The target was a bacterial YCII-related domain-containing protein: MPQYAAIIYASDVDPTRPEAADLMKDYNEFGEGARAVIRGGAALYPTATATTVRVTGGKGGDLVTSDGPYAETKEALTGFYLLECADLDEAVKVAARIPGAWDGAIEVRPVVDFGQ

Its site included a loop bearing both charges, along with neighbouring helical surface, and was engaged by this starting antibody Fv: VH: QVQLQESGPGLVKPSETLSLTCTVSGGSISTKYVSWGWIRQPPGKGLEWIGSIDYLRDTSYNPSLKSRVTISVDTSKNQFSLKMNSMTAADTAVYYCARGEPFFSNFNPPAVSLAFAYWGQGTLVTVSS VL: QSALTQPPSVSGAPGQRVAISCTGSSADSGFENGIHWYQQLPRTAPKLLIYGNDERPSGVPDRFSGSQSGTSASLVITGLQPEDEADYFCQSFELSTRLSVFGTGTKVTVL

The two are predicted to dock like this:
Amino acid sequence: MPQYAAIIYASDVDPTRPEAADLMKDYNEFGEGARAVIRGGAALYPTATATTVRVTGGKGGDLVTSDGPYAETKEALTGFYLLECADLDEAVKVAARIPGAWDGAIEVRPVVDFGQ
Amino acid sequence: QVQLQESGPGLVKPSETLSLTCTVSGGSISTKYVSWGWIRQPPGKGLEWIGSIDYLRDTSYNPSLKSRVTISVDTSKNQFSLKMNSMTAADTAVYYCARGEPFFSNFNPPAVSLAFAYWGQGTLVTVSS
Amino acid sequence: QSALTQPPSVSGAPGQRVAISCTGSSADSGFENGIHWYQQLPRTAPKLLIYGNDERPSGVPDRFSGSQSGTSASLVITGLQPEDEADYFCQSFELSTRLSVFGTGTKVTVL
């Protein structure tokens, strides 16, 4: 059965703050309702915790790091799910129930299956 | 490795104010997303959470103690402190400082919680004339 | 403030299974955020044993496991060892209020 990445772009909130409590409850409800299709995922800390890594000069070149996310956007990458769905139509219906879809966006992309 | 150590008086007179300090080493008191807590244990009894202060300096206190507890941070000394007014014999306990870590469910759904992963060794405070 | 209810003591022989319950009130909203468990050996500080109901920190043996359903959680020790003789505490956390609550504690005795 195919897998799809559901990539969450939403407000860059701190999930450890009391004001995030209602949002976290919504994610709990989604997770319970979609348990049968969820195969993985993670919530991410705010973009202020990110470190962007580059290597200059190609393979074996110089390590360069910078604080913050690769892309600075109003809707930040806040997390993702891996979904096992029969097809894209099912994956889109599941993704529409992710809270990040309501005031952000979910990017649904098929996962490459190198074993088949 | 983060280490915590309590310091302060071992004896406090009734009605006086307890003042304890927790010194943090091997890490910063300003580490994002963590909380710094005080927990006490009367001899032979269970653990009681007193209160915590988070990385944004927001405090939360046990409702039964809130009226007489203050927790604060001194960034320059890498310390956080507990003040507890109006001490009585019932407040005799071992006092622990601890660092609270945010935890998320890995499976489903994402739940945010706080668990105390690092603890000081504890300091006994006796309230006696 | 209400503590989470635990049995005062449980006991078992070496190699046996013991279970420790942790029960909140019907109004306790902290259970949905996960229950944590601490082991306190005699004359030592508590140590985080289980977090988020069932996750083990590095160094905690897999004979320790946890579960949660509704307002009740359980810590299970299989293959009970003499060094498991300690006090065990559960703890809840409610994000909206940032309140933490410890359980009443359970003494595990190895016979």
């Amino acid at each position: 059965m195919p897998q799809y990445a559901a990539i969450i772009y939403a407000s860059d909130v701190d999930p450890t703050r009391p004001e995030a409590a209602d949002l976290m409850k919504d994610y709990n409800e989604f997770g319970e309702g979609a348990r049968a299709v969820i195969r993985g995922g993670a919530a991410l800390y705010p973009t202020a915790t990110a470190t962007t890594v580059r290597v200059t000069g190609g393979k074996g070149g110089d390590l360069v790091t910078s604080d913050g996310p690769y892309a600075e956007t109003k809707e930040a990458l806040t997390g993702f799910y891996l979904l096992e769905c029969a097809d894209l139509d099912e994956a889109v219906k599941v993704a529409a129930r992710i809270p990040g879809a309501w005031d952000g966006a979910i990017e649904v992309r098929p996962v490459v299956d190198f074993g088949q | 490795q983060v280490q915590l150590q309590e310091s302060g008086p071992g004896l406090v007179k009734p009605s006086e104010t307890l003042s304890l300090t927790c010194t943090v080493s091997g890490g910063s008191i300003s580490t994002k997303y963590v909380s710094w807590g005080w927990i006490r244990q009367p001899p032979g009894k269970g653990l009681e959470w007193i209160g915590s202060i988070d990385y944004l300096r927001d405090t939360s206190y046990n409702p039964s103690l809130k009226s007489r507890v203050t927790i604060s941070v001194d960034t320059s000394k890498n310390q956080f402190s507990l003040k507890m007014n109006s001490m009585t014999a019932a407040d005799t306990a071992v006092y622990y400082c601890a660092r609270g870590e945010p935890f998320f469910s890995n499976f489903n759904p994402p739940a945010v919680s706080l668990a105390f992963a690092y603890w000081g060794q504890g300091t006994l405070v006796t309230v006696s004339s | 403030q209400s503590a989470l209810t635990q049995p005062p003591s449980v006991s078992g022989a070496p190699g046996q299974r013991v279970a420790i319950s942790c029960t909140g009130s019907s109004a306790d909203s902290g259970f949905e955020n996960g229950i944590h468990w601490y082991q306190q050996l005699p004359r030592t500080a508590p140590k985080l044993l289980i977090y988020g109901n069932d996750e083990r920190p590095s160094g905690v043996p897999d004979r320790f496991s946890g579960s949660q359903s509704g307002t009740s959680a359980s810590l299970v020790i299989t293959g009970l060892q003499p060094e498991d003789e300690a006090d065990y505490f559960c703890q809840s956390f409610e994000l909206s209020t940032r309140l933490s609550v410890f359980g009443t504690g359970t003494k595990v005795t190895v016979l």

All structures and binding outcomes here were computed, and none was measured. Antibody residues carry HC (heavy chain) or LC (light chain), unprefixed residues are the target's, and numbering is sequential along each chain.

The first mutant combined HC Asp58Glu and HC Pro110Met. The CDR-H2 aspartate had formed a salt bridge with Arg17, while the CDR-H3 proline had only grazed Met24 and Asn28. Predicted affinity rose, and this became the incumbent, the base for further changes. The glutamate kept the bridge, and the methionine settled against Tyr27, Ala43, Gly79 and Tyr81. Its flexible, nonpolar chain plausibly filled a pocket beyond proline's reach, though neither change was tested alone.

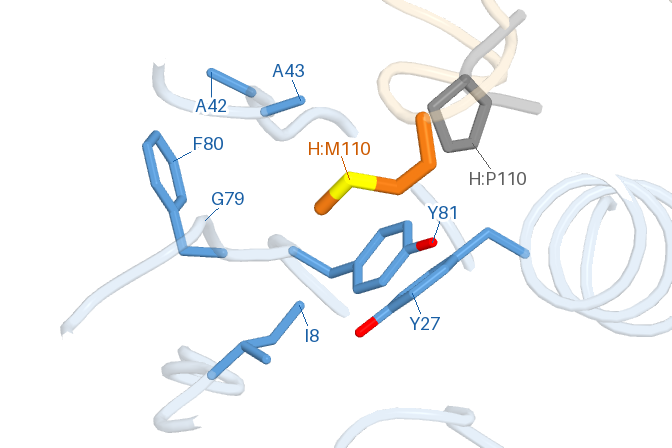
HC Pro110Met, with the old side chain gray, the new one orange, and target residues including Tyr27, Ala43 and Tyr81 blue. Each close-up shows one of several predicted models, with close polar atoms joined by dashes; the text counts only contacts that most of the models share.

HC Phe107Leu and LC Leu95Tyr replaced a ring resting on Arg35 and a CDR-L3 leucine touching Thr16, Arg17, Ala21 and Met24. The pair was expected to hurt and was dropped. No reliable pose emerged, so crowding by the larger tyrosine remained only a guess.

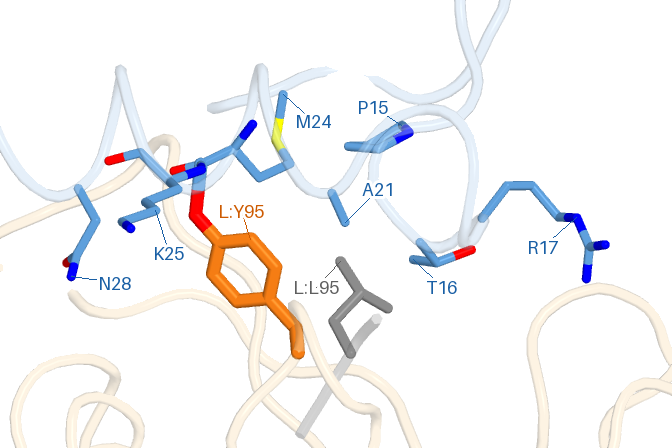
LC Leu95Tyr near Thr16, Arg17, Ala21 and Met24.

Next came HC Tyr55His, HC Phe107Val and HC Pro109Met. The tyrosine had hydrogen-bonded to Asp14, the phenylalanine had met Arg35, and the proline had lain against Gly41, Ala42 and Tyr81. Predicted affinity hardly moved, and the incumbent stayed. Histidine made no lasting contact, but valine still reached Arg35 and methionine retained Gly41 and Tyr81, suggesting that other nonpolar side chains could serve at those two positions.

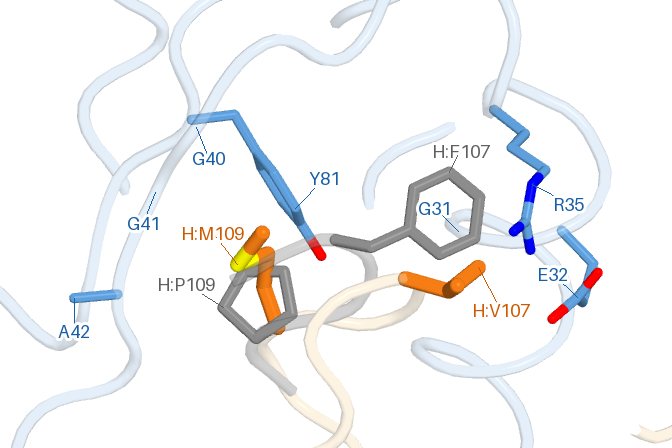
HC Pro109Met and HC Phe107Val beside Arg35, Gly41 and Tyr81.

HC Tyr55Lys and HC Pro109Arg revisited the same tyrosine and proline, while HC Phe104Ile replaced a ring touching Pro15 and Ala43. The modelled interaction got weaker, and the mutant was set aside. Its pose was uncertain, but added positive charge may have suited a site bearing Arg17 and Arg35 poorly.

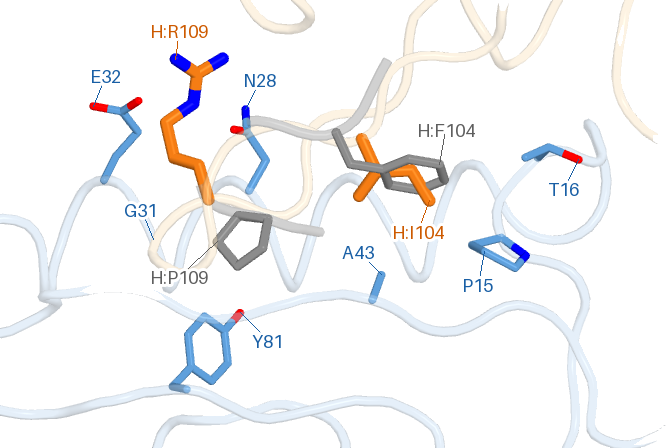
HC Pro109Arg and HC Phe104Ile, laid onto the earlier pose, with Pro15, Ala43 and Tyr81.

In CDR-L1, LC Phe31Leu and LC Asn33Leu altered residues with no consistent hold on the target. Together they were predicted to strengthen binding, and both were kept. Neither leucine made steady contact, although LC Leu95 gained packing against Pro18. The contacts did little to explain the gain.

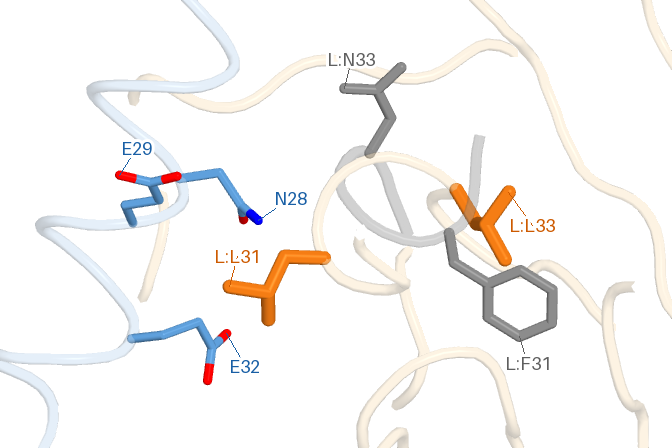
LC Asn33Leu and LC Phe31Leu near Asn28, Glu29 and Glu32, with the old binder laid onto the new pose.

HC Met110Phe changed the pocket residue, which by then also touched Ile8, and HC Val112Pro changed a contact with Met24. Predicted affinity fell, leaving the incumbent in place. The ring added Met24 and Thr78 to the pocket contacts, and the proline met Thr16. However, Ala43 lost its backbone hydrogen bond with HC Pro109 and its packing with HC Phe104. Extra bulk or a stiffer backbone may have displaced the loop.

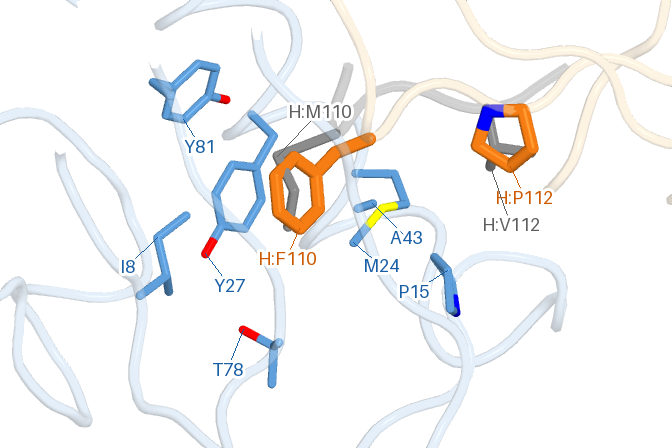
HC Met110Phe and HC Val112Pro among Ile8, Met24, Tyr27, Ala43 and Tyr81.

Another mutant paired HC Tyr33His, where the CDR-H1 ring had touched Asp14, Tyr45 and Thr49, with HC Ala111Val, where alanine had touched Asn28. It was expected neither to help nor to hurt and was not adopted. Valine added Tyr27, but histidine kept only Tyr45, and hydrogen bonds from HC Tyr55 to Asp14 and HC Asn108 to Glu32 disappeared. Gains and losses perhaps cancelled.

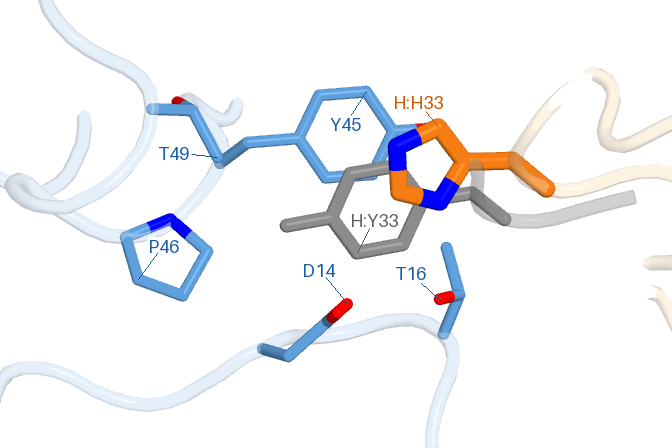
HC Tyr33His beside Asp14, Tyr45 and Thr49.

HC Leu56Ser and HC Met110Gly shortened a side chain lying against Arg17 and removed the one in the pocket. This was predicted to weaken binding, and neither was kept. Serine hydrogen-bonded to Arg17, whereas glycine merely brushed Met24, Tyr27, Ala43 and Tyr81. The emptied pocket seemed the likelier cause.

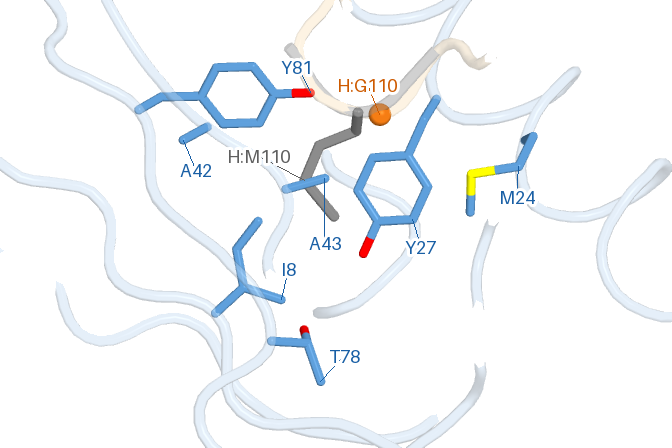
HC Met110Gly with Ile8, Tyr27, Ala43 and Tyr81.

HC Ala111Val, at the Asn28 contact, returned alongside HC Gly100Gln, where glycine had no stable target partner. Predicted affinity rose sharply, giving a new incumbent. Valine again touched Tyr27 and Asn28, and HC Asn108 exchanged hydrogen bonds to Asn28 and Glu32 for one to the Tyr27 backbone. The glutamine made no steady contact. Since valine had brought no net gain with its earlier partner, glutamine may have helped by shaping CDR-H3, but its contribution was not isolated.

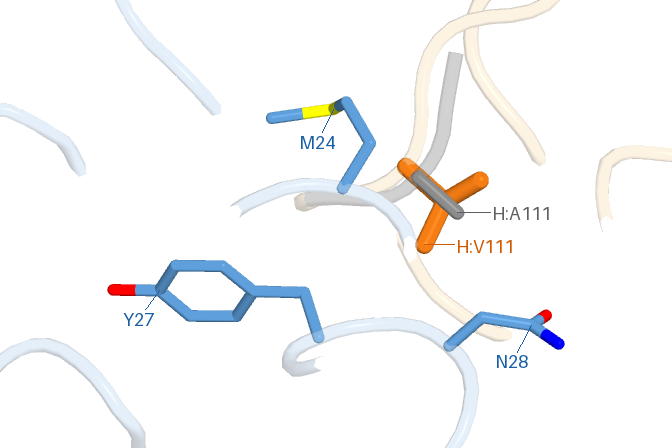
HC Ala111Val near Met24, Tyr27 and Asn28.

HC Pro109Lys and HC Leu114Gln put polar side chains where proline had met Gly41, Ala42 and Tyr81 and leucine had met Thr16. The modelled interaction got much weaker, and both were discarded. Lysine found no lasting partner, glutamine scarcely reached Thr16, and LC Arg98 lost its hydrogen bond to the Thr16 backbone. As with the earlier arginine, a charged residue seemed a poor substitute for proline's close packing.

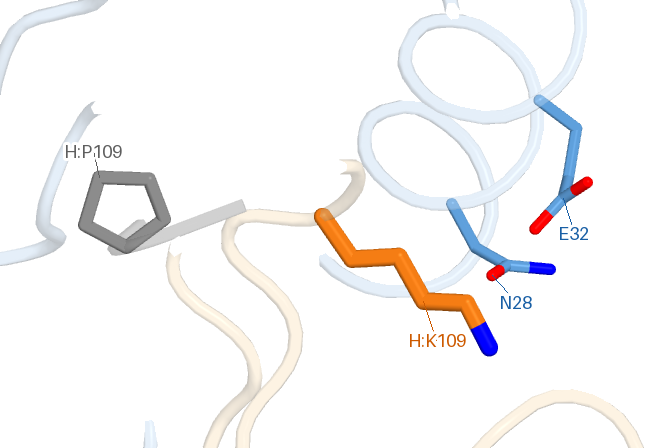
HC Pro109Lys with Asn28 and Glu32, the old binder laid onto the new pose.

HC Tyr33His was then combined with HC Phe104Leu and LC Ser29Ile. The tyrosine had contacted Asp14, Tyr45, Pro46 and Thr49, the phenylalanine Ala43 and Tyr45, and the serine nothing consistently. The set was expected to help and was carried forward. Histidine hydrogen-bonded to Asp14, which HC Tyr55 released, and stayed against Tyr45. The other new residues made no steady contact, but HC Pro109 regained its backbone bond with Ala43. Removing the phenylalanine ring may have let the loop settle against that strand.

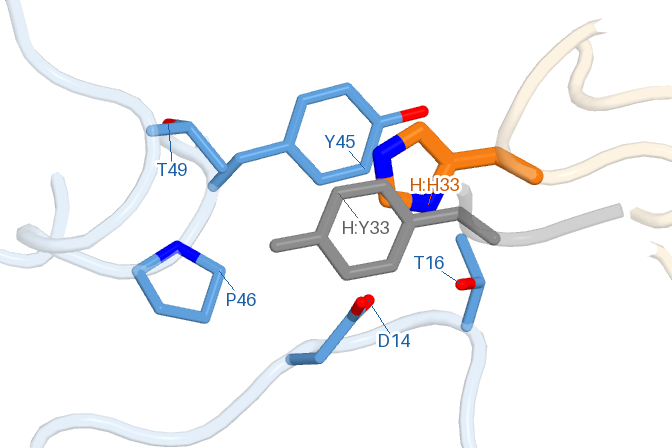
HC Tyr33His with Asp14, Tyr45, Pro46 and Thr49.

HC Phe116Tyr altered a residue without regular target contact, and LC Leu33Asn reverted one that had come to touch Met24. Predicted affinity held level, so the incumbent stood. Neither new residue engaged the target, but LC Glu32 picked up Ala21 and Lys25, possibly offsetting the loss.

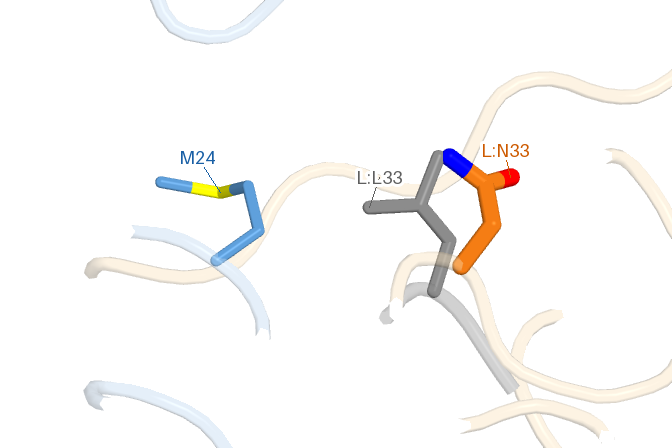
LC Leu33Asn beside Met24.

The same LC Leu33Asn reversion was paired with HC Leu56Glu, at the leucine lying against Arg17. Modelled binding was much the same, and the pair was left out. The glutamate packed against Arg17 without forming a salt bridge, while HC Glu58 lost its own. Another acid apparently offered that arginine little.

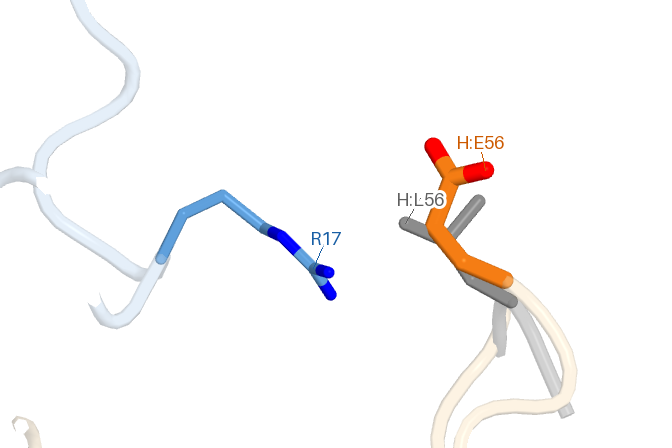
HC Leu56Glu beside Arg17.

HC Leu56Glu, HC Phe116Tyr and LC Leu33Asn were also combined, replacing the leucines on Arg17 and Met24 and the unengaged phenylalanine. No clear shift in binding was predicted, and the incumbent remained. Of the three, only glutamate touched the target, again at Arg17. HC Tyr55 recovered its Asp14 hydrogen bond, perhaps balancing the lost Met24 contact.

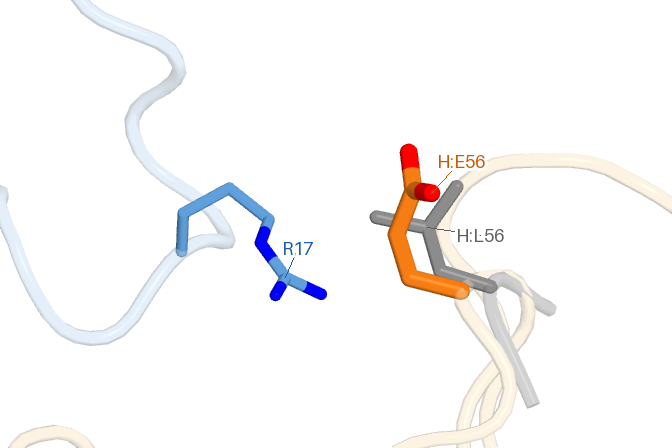
HC Leu56Glu and the target's Arg17.

HC Leu104Phe and HC Phe116Tyr changed two residues lacking steady contacts. The modelled interaction was about as strong as before, and neither was retained. The restored ring only skimmed Gly41 and the tyrosine found no partner, which cast doubt on ring removal as the source of the earlier gain.

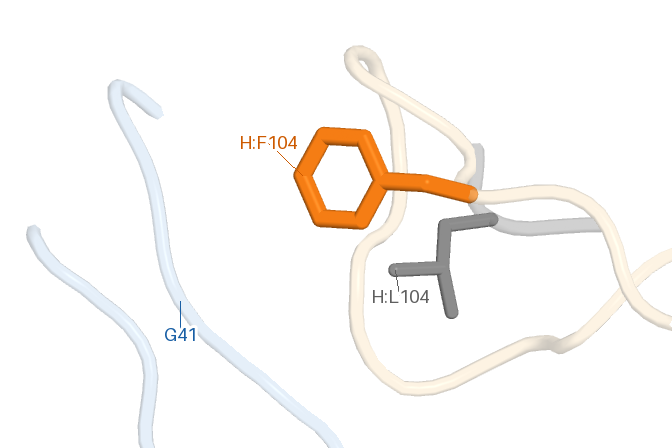
HC Leu104Phe near Gly41.

The best design thus carried HC Tyr33His, HC Asp58Glu, HC Gly100Gln, HC Phe104Leu, HC Pro110Met and HC Ala111Val, with LC Ser29Ile, LC Phe31Leu and LC Asn33Leu. Its interface was modelled with confidence, and its predicted binding was far stronger than at the start: VH: QVQLQESGPGLVKPSETLSLTCTVSGGSISTKHVSWGWIRQPPGKGLEWIGSIDYLRETSYNPSLKSRVTISVDTSKNQFSLKMNSMTAADTAVYYCARQEPFLSNFNPMVVSLAFAYWGQGTLVTVSS VL: QSALTQPPSVSGAPGQRVAISCTGSSADIGLELGIHWYQQLPRTAPKLLIYGNDERPSGVPDRFSGSQSGTSASLVITGLQPEDEADYFCQSFELSTRLSVFGTGTKVTVL

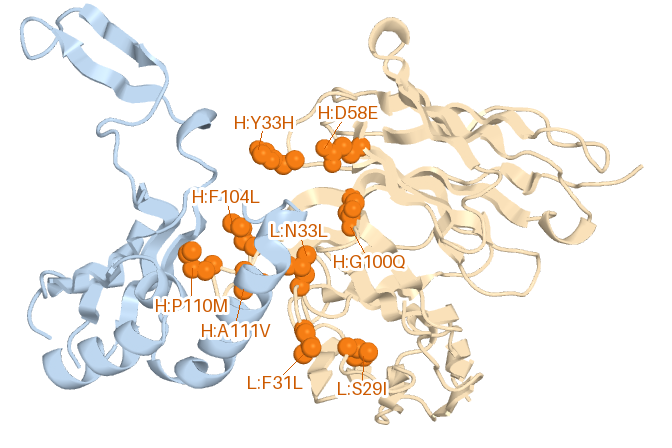
The whole final complex, with the target pale blue, the binder pale orange and changed side chains as orange spheres.

Overall, the predictions favored an interface carried by CDR-H3. Methionine at HC 110 filled the pocket lined by Ile8, Tyr27, Ala43, Gly79 and Tyr81. It was flanked by a nonpolar HC 109, where proline bonded backbone to backbone with Ala43, and by valine at HC 111 against Tyr27 and Asn28. Around this core they favored acids at HC 54 and HC 58 for Arg17, a hydrogen-bonding ring near Asp14, and nonpolar side chains at HC 107, HC 114 and LC 95. Glutamine at HC 100 and the CDR-L1 changes accompanied predicted gains, possibly through loop shape. Although every change was judged in combination, the predictions argued against positive charge at HC 109, glycine or phenylalanine at HC 110, proline at HC 112, glutamine at HC 114 and tyrosine at LC 95.